# Fitting an antibody to a nucleoid-associated protein

How can antibody loops grip a largely helical surface where greasy side chains lie among polar and charged ones? Burying hydrocarbon pays only if shapes match and charges stay satisfied. The target is the Armatimonadota nucleoid-associated protein ENM58_09580. Nothing here is measured in a lab: structures and outcomes alike are computed.

Target: MRSLLQQLLMRKALHLQERIAELQKELEQTKVEGTAGGGVVKVIASASGEILEVKISKELLKPEELELLEDLVLVAVRDALAKAQEASASKWQTMLSELGIPTDLLFGGSPR

Starting Fv: VH: DVQLKQSGPGLVQPSQSLSITCTVSGFLLSLASIHWVRQSPGKGLEWLGVISMSGRTAYNAAFISRLTISKDNSKSQVFFKMNSLQANDTGIYYCGRGNFLGIMDYWGQGTSVTVSS VL: DIQMTQTTSSLSASLGDRVTISCRASQDIGILLNWYQQKPDGTVKLLIYYMVLLESGVPSRFSGSGSGTDYSLTISNLEQEDIATYFCQQMADSHLTFGGGTKLEIK

H: and L: mark the binder's heavy and light chains, each numbered sequentially; unprefixed residues are the target's. Every step makes two changes to the running best, so neither is tested alone.

## Step 1: H:Leu28Phe, H:Leu101Phe

Problem. H:Leu28 touches Ala82 and Gln85; H:Leu101 touches Trp92 and Leu96. What would you expect if both become phenylalanine?

Solution. Expect much weaker predicted binding. No reliable pose emerges; the rings may be too bulky.

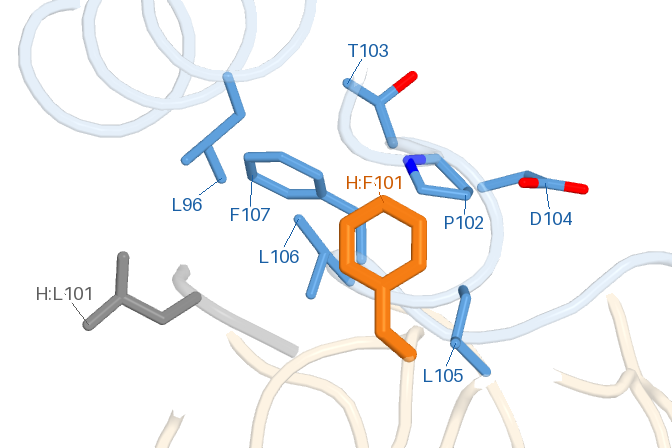
H:Leu101Phe overlaid on the earlier pose near Leu96 and Leu106, with the old side chain gray, the new orange and target residues blue. These views use one predicted model apiece and draw its polar contacts as dashes; the description keeps to bonds found in a majority of the models.

## Step 2: H:Gly102Pro, L:Ile31Pro

Problem. H:Gly102 grazes Leu106; L:Ile31 rests against Leu9, Lys12, Ala13 and Leu16. Could you assess whether two prolines make a better or worse binder?

Solution. A far worse one, as modelled, with no trustworthy placement. Proline may distort either loop.

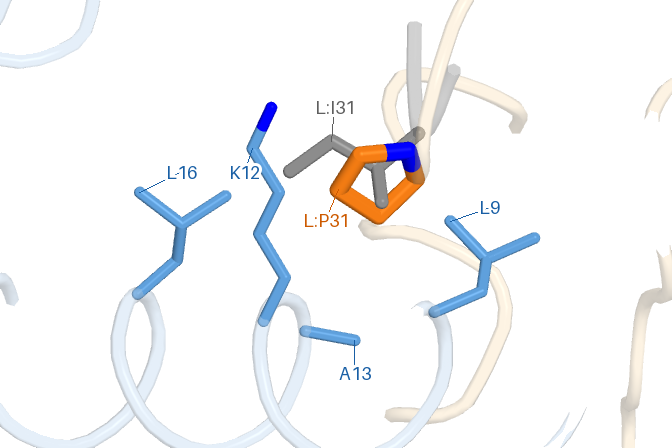
L:Ile31Pro with Leu9, Lys12, Ala13 and Leu16.

## Step 3: H:Val50Ser, L:Gly30Asn

Problem. H:Val50 has no stable contact; L:Gly30 brushes Leu9. Claim: this variant and the running best bind about equally. True or false?

Solution. False; predicted binding is far worse, and the pose uncertain. Such sparse starting contacts leave this unexplained.

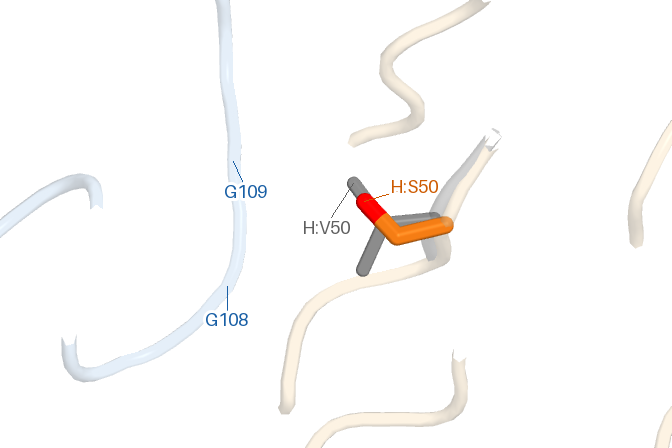
H:Val50Ser overlaid on the earlier pose near Gly108 and Gly109.

## Step 4: H:Leu31Arg, H:Gly102Ala

Problem. H:Leu31 meets Gln85 and Glu86; H:Gly102 skims Leu106. What would you expect from arginine and alanine here?

Solution. Expect much weaker computed binding, without a dependable pose. Arginine could pair with Glu86, but either enlarged side chain may lack room.

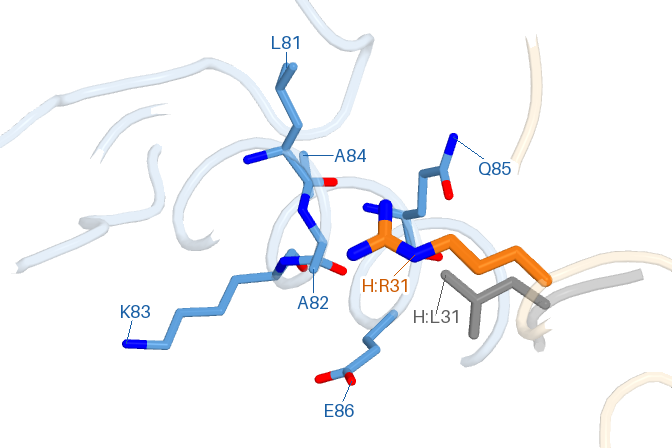
H:Leu31Arg overlaid on the earlier pose near Gln85 and Glu86.

## Step 5: H:Ala58Gly, L:Ser94Arg

Problem. H:Ala58 has no steady partner; L:Ser94 just reaches Leu105. Do these changes make a better or worse binder?

Solution. A better one, by prediction; both are carried forward. L:Arg94, in the third light-chain loop, forms a salt bridge with Asp104 and lies against Pro102 and Leu105, while H:Gly58 grazes Leu105. H:Ser52 gains Leu105, L:Tyr50 gains Ile20, and H:Leu28 loses Ala82. Arginine plausibly suits this spot because its charged tip meets an acid while its stem covers hydrophobic neighbours.

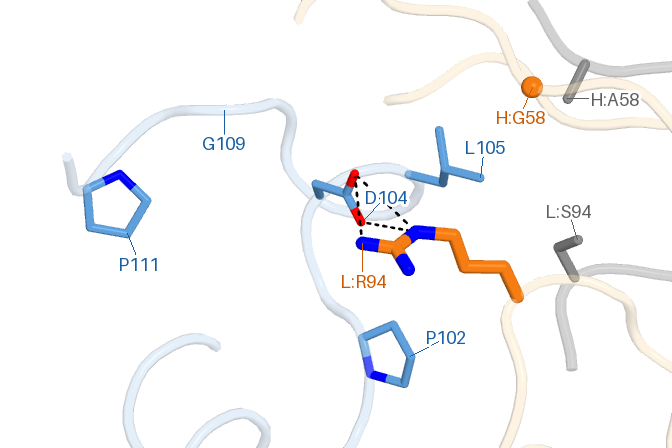
L:Ser94Arg and H:Ala58Gly with Pro102, Asp104 and Leu105.

## Step 6: H:Thr57Leu, L:Ala92Leu

Problem. H:Thr57 skims Leu105, and L:Ala92 skims Pro102. Claim: two leucines leave binding about equal. True or false?

Solution. False; predicted binding is worse. Both contacts stay marginal, though L:Ile31 picks up Leu9. The leucines may add grease without burying it.

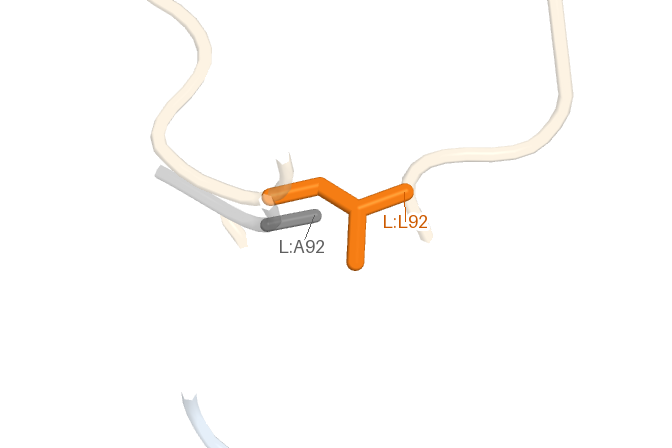
L:Ala92Leu, with no target residue close enough to draw.

## Step 7: H:Phe100Pro, L:Ala92Tyr

Problem. H:Phe100, in the third heavy-chain loop, touches Ser88, Ala89, Trp92 and Phe107; L:Ala92 grazes Pro102. What would you expect from proline and tyrosine?

Solution. Expect much weaker modelled binding. Proline keeps only Trp92, tyrosine finds no steady partner, and the pose shifts, losing the backbone hydrogen bond between H:Met53 and Leu106. Proline probably cannot span the patch that phenylalanine covers.

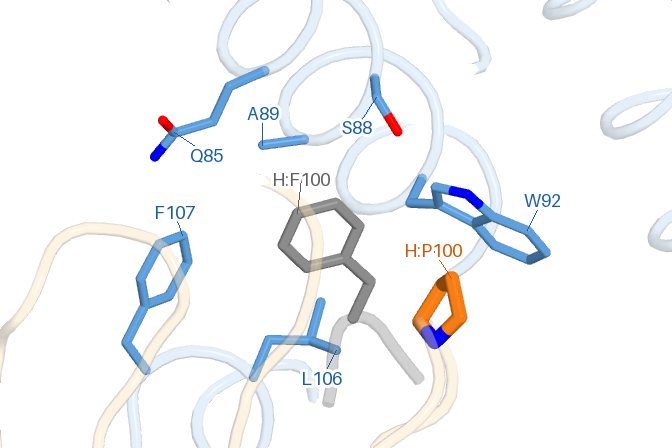
H:Phe100Pro with Ser88, Ala89, Trp92 and Phe107.

## Step 8: H:Ser33Thr, H:Leu101Phe

Problem. H:Ser33 sits against Leu106, and H:Leu101 against Trp92. Would you judge the enlarged pair better or worse?

Solution. Far worse, as predicted. Threonine keeps Leu106, and H:Phe101 reaches Ile20, Trp92 and Leu96. However, H:Ser52 loses Leu105, H:Phe100 loses Phe107, and the H:Met53 backbone bond disappears. Added bulk may pry the binder off the Leu105–Phe107 stretch.

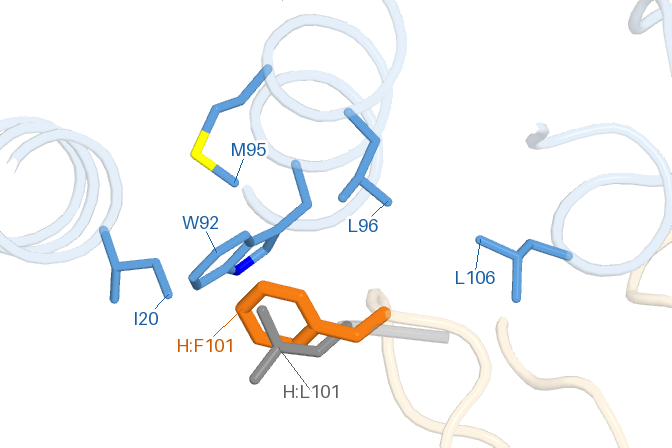
H:Leu101Phe with Ile20, Trp92 and Leu96.

## Step 9: H:Leu28Ser, H:Phe100Pro

Problem. H:Leu28 now lacks a steady contact; H:Phe100 spans Ser88, Ala89, Trp92 and Phe107. Claim: the variant binds about equally. True or false?

Solution. False; it is predicted to bind worse. Serine also finds no partner, and proline again keeps only Trp92, making the missing ring the likelier cause.

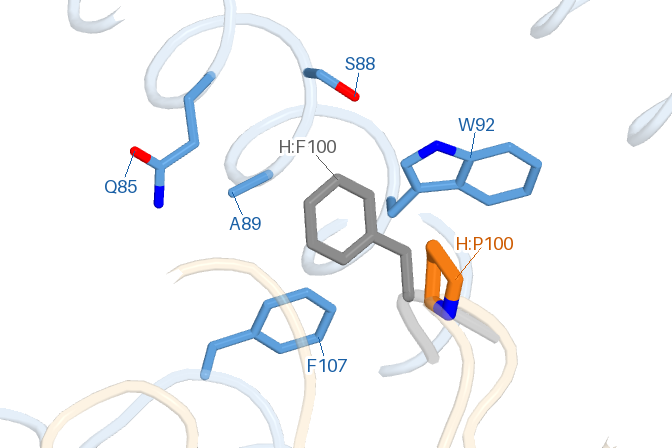
H:Phe100Pro with Ser88, Ala89, Trp92 and Phe107.

## Step 10: L:Leu53Asp, L:Met91His

Problem. L:Leu53 leans on Gln17, and L:Met91 on Ile101. What would you expect from these more polar replacements?

Solution. Expect much weaker predicted binding, with no credible pose. Shielding polar groups from water may cost too much here.

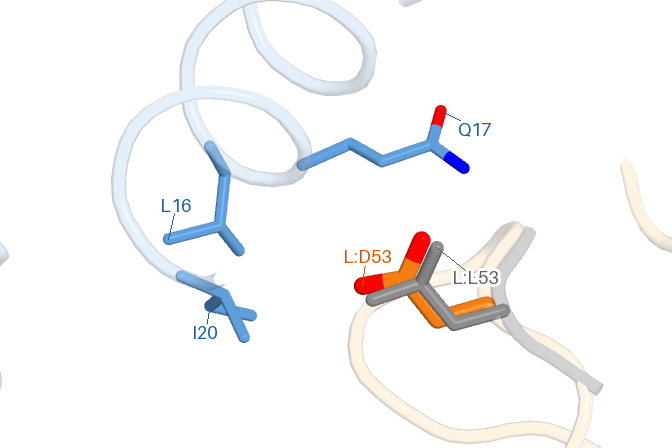
L:Leu53Asp overlaid on the earlier pose near Leu16, Gln17 and Ile20.

## Step 11: H:Leu31Ala, L:Val52Ala

Problem. H:Leu31 touches Gln85; L:Val52 touches Ala13. Could you assess whether two alanines help or hurt?

Solution. They are predicted to help, and both join the running best. H:Ala31 keeps Gln85, L:Ala52 meets Met10, H:Leu101 gains Ile20, and L:Ile31 gains Leu9. Smaller side chains may let the helices settle closer, consistent with arginine's poor showing at H:31.

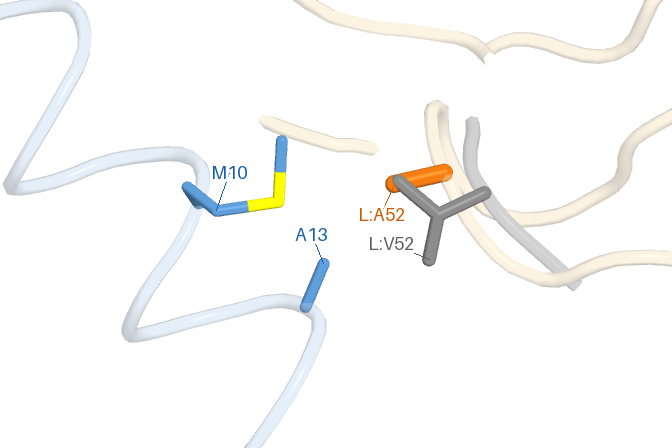
L:Val52Ala with Met10 and Ala13.

## Step 12: H:Ser33Pro, H:Phe100Pro

Problem. H:Ser33 contacts Leu106; H:Phe100 covers Ser88, Ala89, Trp92 and Phe107. Claim: two prolines leave binding about equal. True or false?

Solution. False; computed binding is far worse. H:Pro33 has no stable contact, and H:Pro100 touches only Trp92 and Leu106. The pose shifts, adding contacts elsewhere but pulling H:Ser52 and H:Arg56 off Leu105, apparently a poor trade.

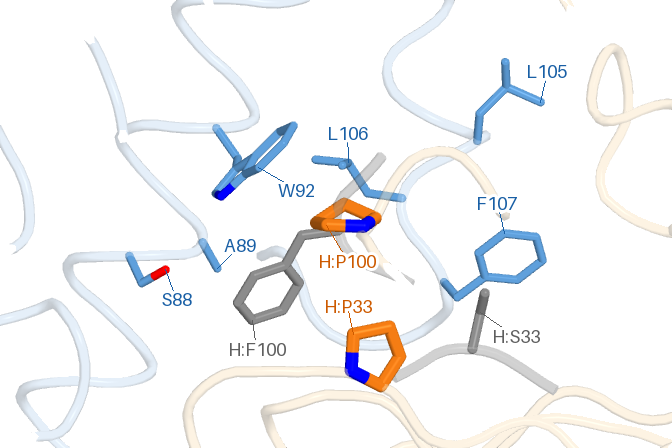
H:Phe100Pro and H:Ser33Pro with Trp92, Leu105, Leu106 and Phe107.

## Step 13: L:Gly30Asp, L:Ala92Tyr

Problem. L:Gly30 brushes Leu9; L:Ala92 brushes Pro102. What would you expect from aspartate and tyrosine?

Solution. Expect much weaker modelled binding and an unresolved pose. Both positions may need to stay small, as steps 3, 6 and 7 also suggest.

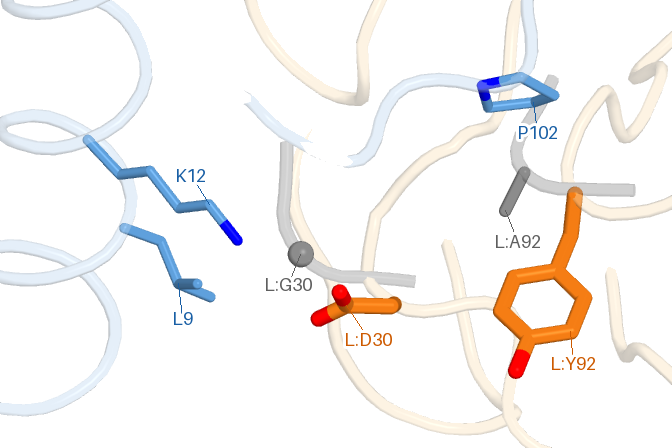
L:Gly30Asp and L:Ala92Tyr with Leu9, Lys12 and Pro102.

## Step 14: L:Gly30Asp, L:Met91Phe

Problem. L:Gly30 grazes Leu9; L:Met91 now only skims Ile101. Is this variant a better or worse binder?

Solution. Far worse, by prediction, with no reliable placement. The light-chain loops may need glycine's freedom at L:30, or a flexible chain rather than a ring at L:91.

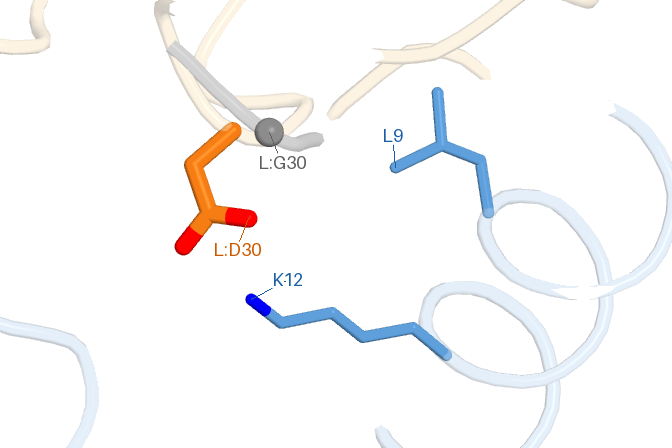
L:Gly30Asp overlaid on the earlier pose near Leu9 and Lys12.

## Step 15: H:Leu101Phe, L:Tyr50Ala

Problem. H:Leu101 touches Ile20 and Trp92; L:Tyr50 touches Leu16, Ile20 and Ile101. Claim: adding one ring and removing another leaves binding about equal. True or false?

Solution. False; predicted binding is far worse, and the pose doubtful. Alanine probably leaves a hydrophobic gap, while phenylalanine may again crowd H:101.

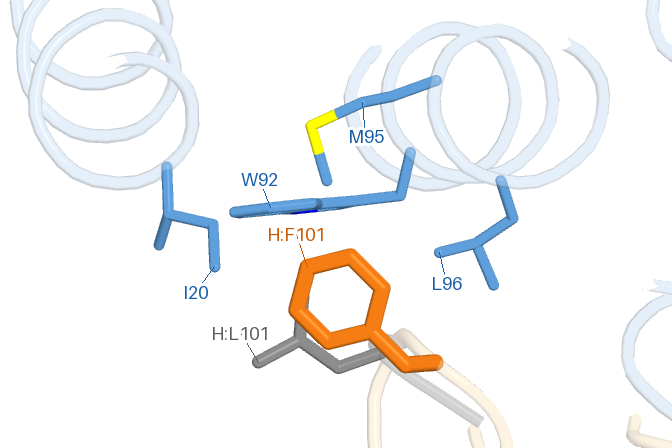
H:Leu101Phe overlaid on the earlier pose near Ile20, Trp92 and Leu96.

## Step 16: L:Ile31Phe, L:Tyr50Lys

Problem. L:Ile31 lies along Leu9, Lys12, Ala13 and Leu16; L:Tyr50 covers Leu16, Ile20 and Ile101. What would you expect from phenylalanine and lysine?

Solution. Expect much weaker computed binding, without a convincing pose. Lysine would bring charge into a greasy patch, and phenylalanine, like proline, may match the helix less well than isoleucine.

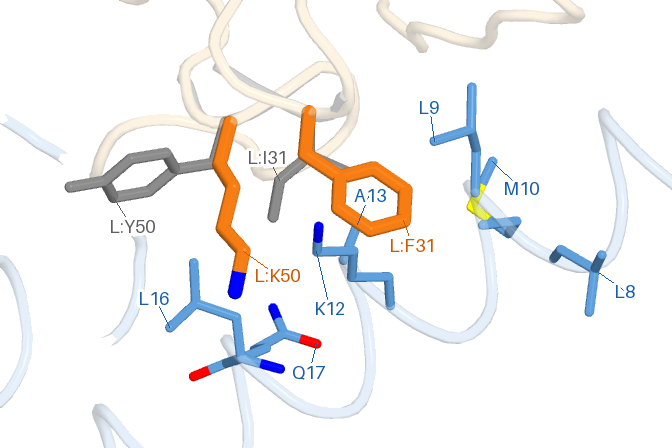
L:Tyr50Lys and L:Ile31Phe overlaid on the earlier pose near Leu9, Lys12, Ala13 and Leu16.

## Step 17: H:Phe100Leu, L:Tyr50Glu

Problem. H:Phe100 meets Ser88, Ala89, Trp92 and Phe107; L:Tyr50 meets Leu16, Ile20 and Ile101. Does replacing both rings make a better or worse binder?

Solution. A far worse one, as modelled, with no settled pose. Leucine offers less surface, and glutamate, like alanine and lysine, probably cannot replace tyrosine's broad hydrophobic face.

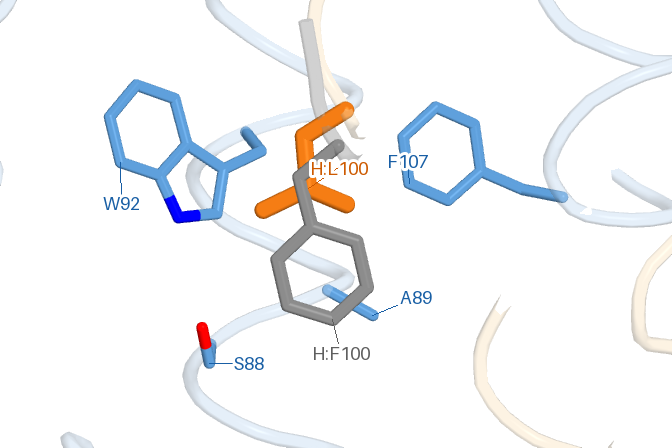
H:Phe100Leu overlaid on the earlier pose near Ser88, Ala89, Trp92 and Phe107.

## What this target wants

The best design comes from step 11 and carries H:Leu31Ala, H:Ala58Gly, L:Val52Ala and L:Ser94Arg. It is predicted to bind far better than the start, with moderate confidence in its interface.

Final Fv: VH: DVQLKQSGPGLVQPSQSLSITCTVSGFLLSAASIHWVRQSPGKGLEWLGVISMSGRTGYNAAFISRLTISKDNSKSQVFFKMNSLQANDTGIYYCGRGNFLGIMDYWGQGTSVTVSS VL: DIQMTQTTSSLSASLGDRVTISCRASQDIGILLNWYQQKPDGTVKLLIYYMALLESGVPSRFSGSGSGTDYSLTISNLEQEDIATYFCQQMADRHLTFGGGTKLEIK

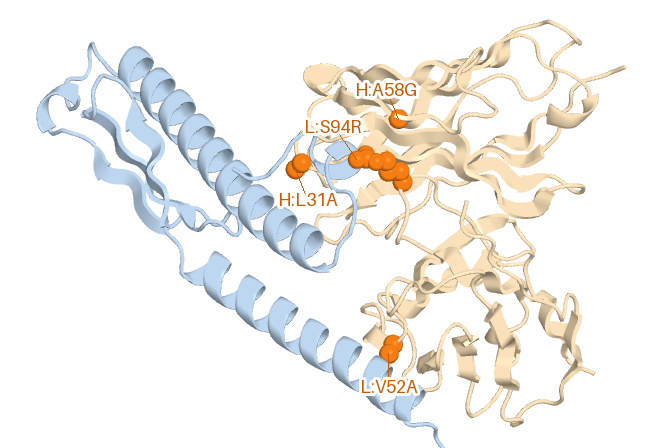
The whole final complex, target pale blue and binder pale orange, with changed side chains as orange spheres.

The predictions favor aromatic rings at H:100, against Trp92 and Phe107, and at L:50, against Leu16, Ile20 and Ile101. They favor branched aliphatic residues at H:101, beside Ile20 and Trp92, and at L:31, along the Leu9–Leu16 helix. Around Asp104–Phe107, the favored arrangement has L:Arg94 and H:Arg56 pairing with Asp104, H:Ser33 and H:Ser52 against Leu106, and the H:Met53 backbone bond intact.

Alanine appears to suit H:31, L:52 and L:92, and glycine L:30 and H:102. With the caveat that every change has a partner, the predictions argue against prolines in the contact loops, charge at L:50 or L:53, and extra bulk where the fit is already close.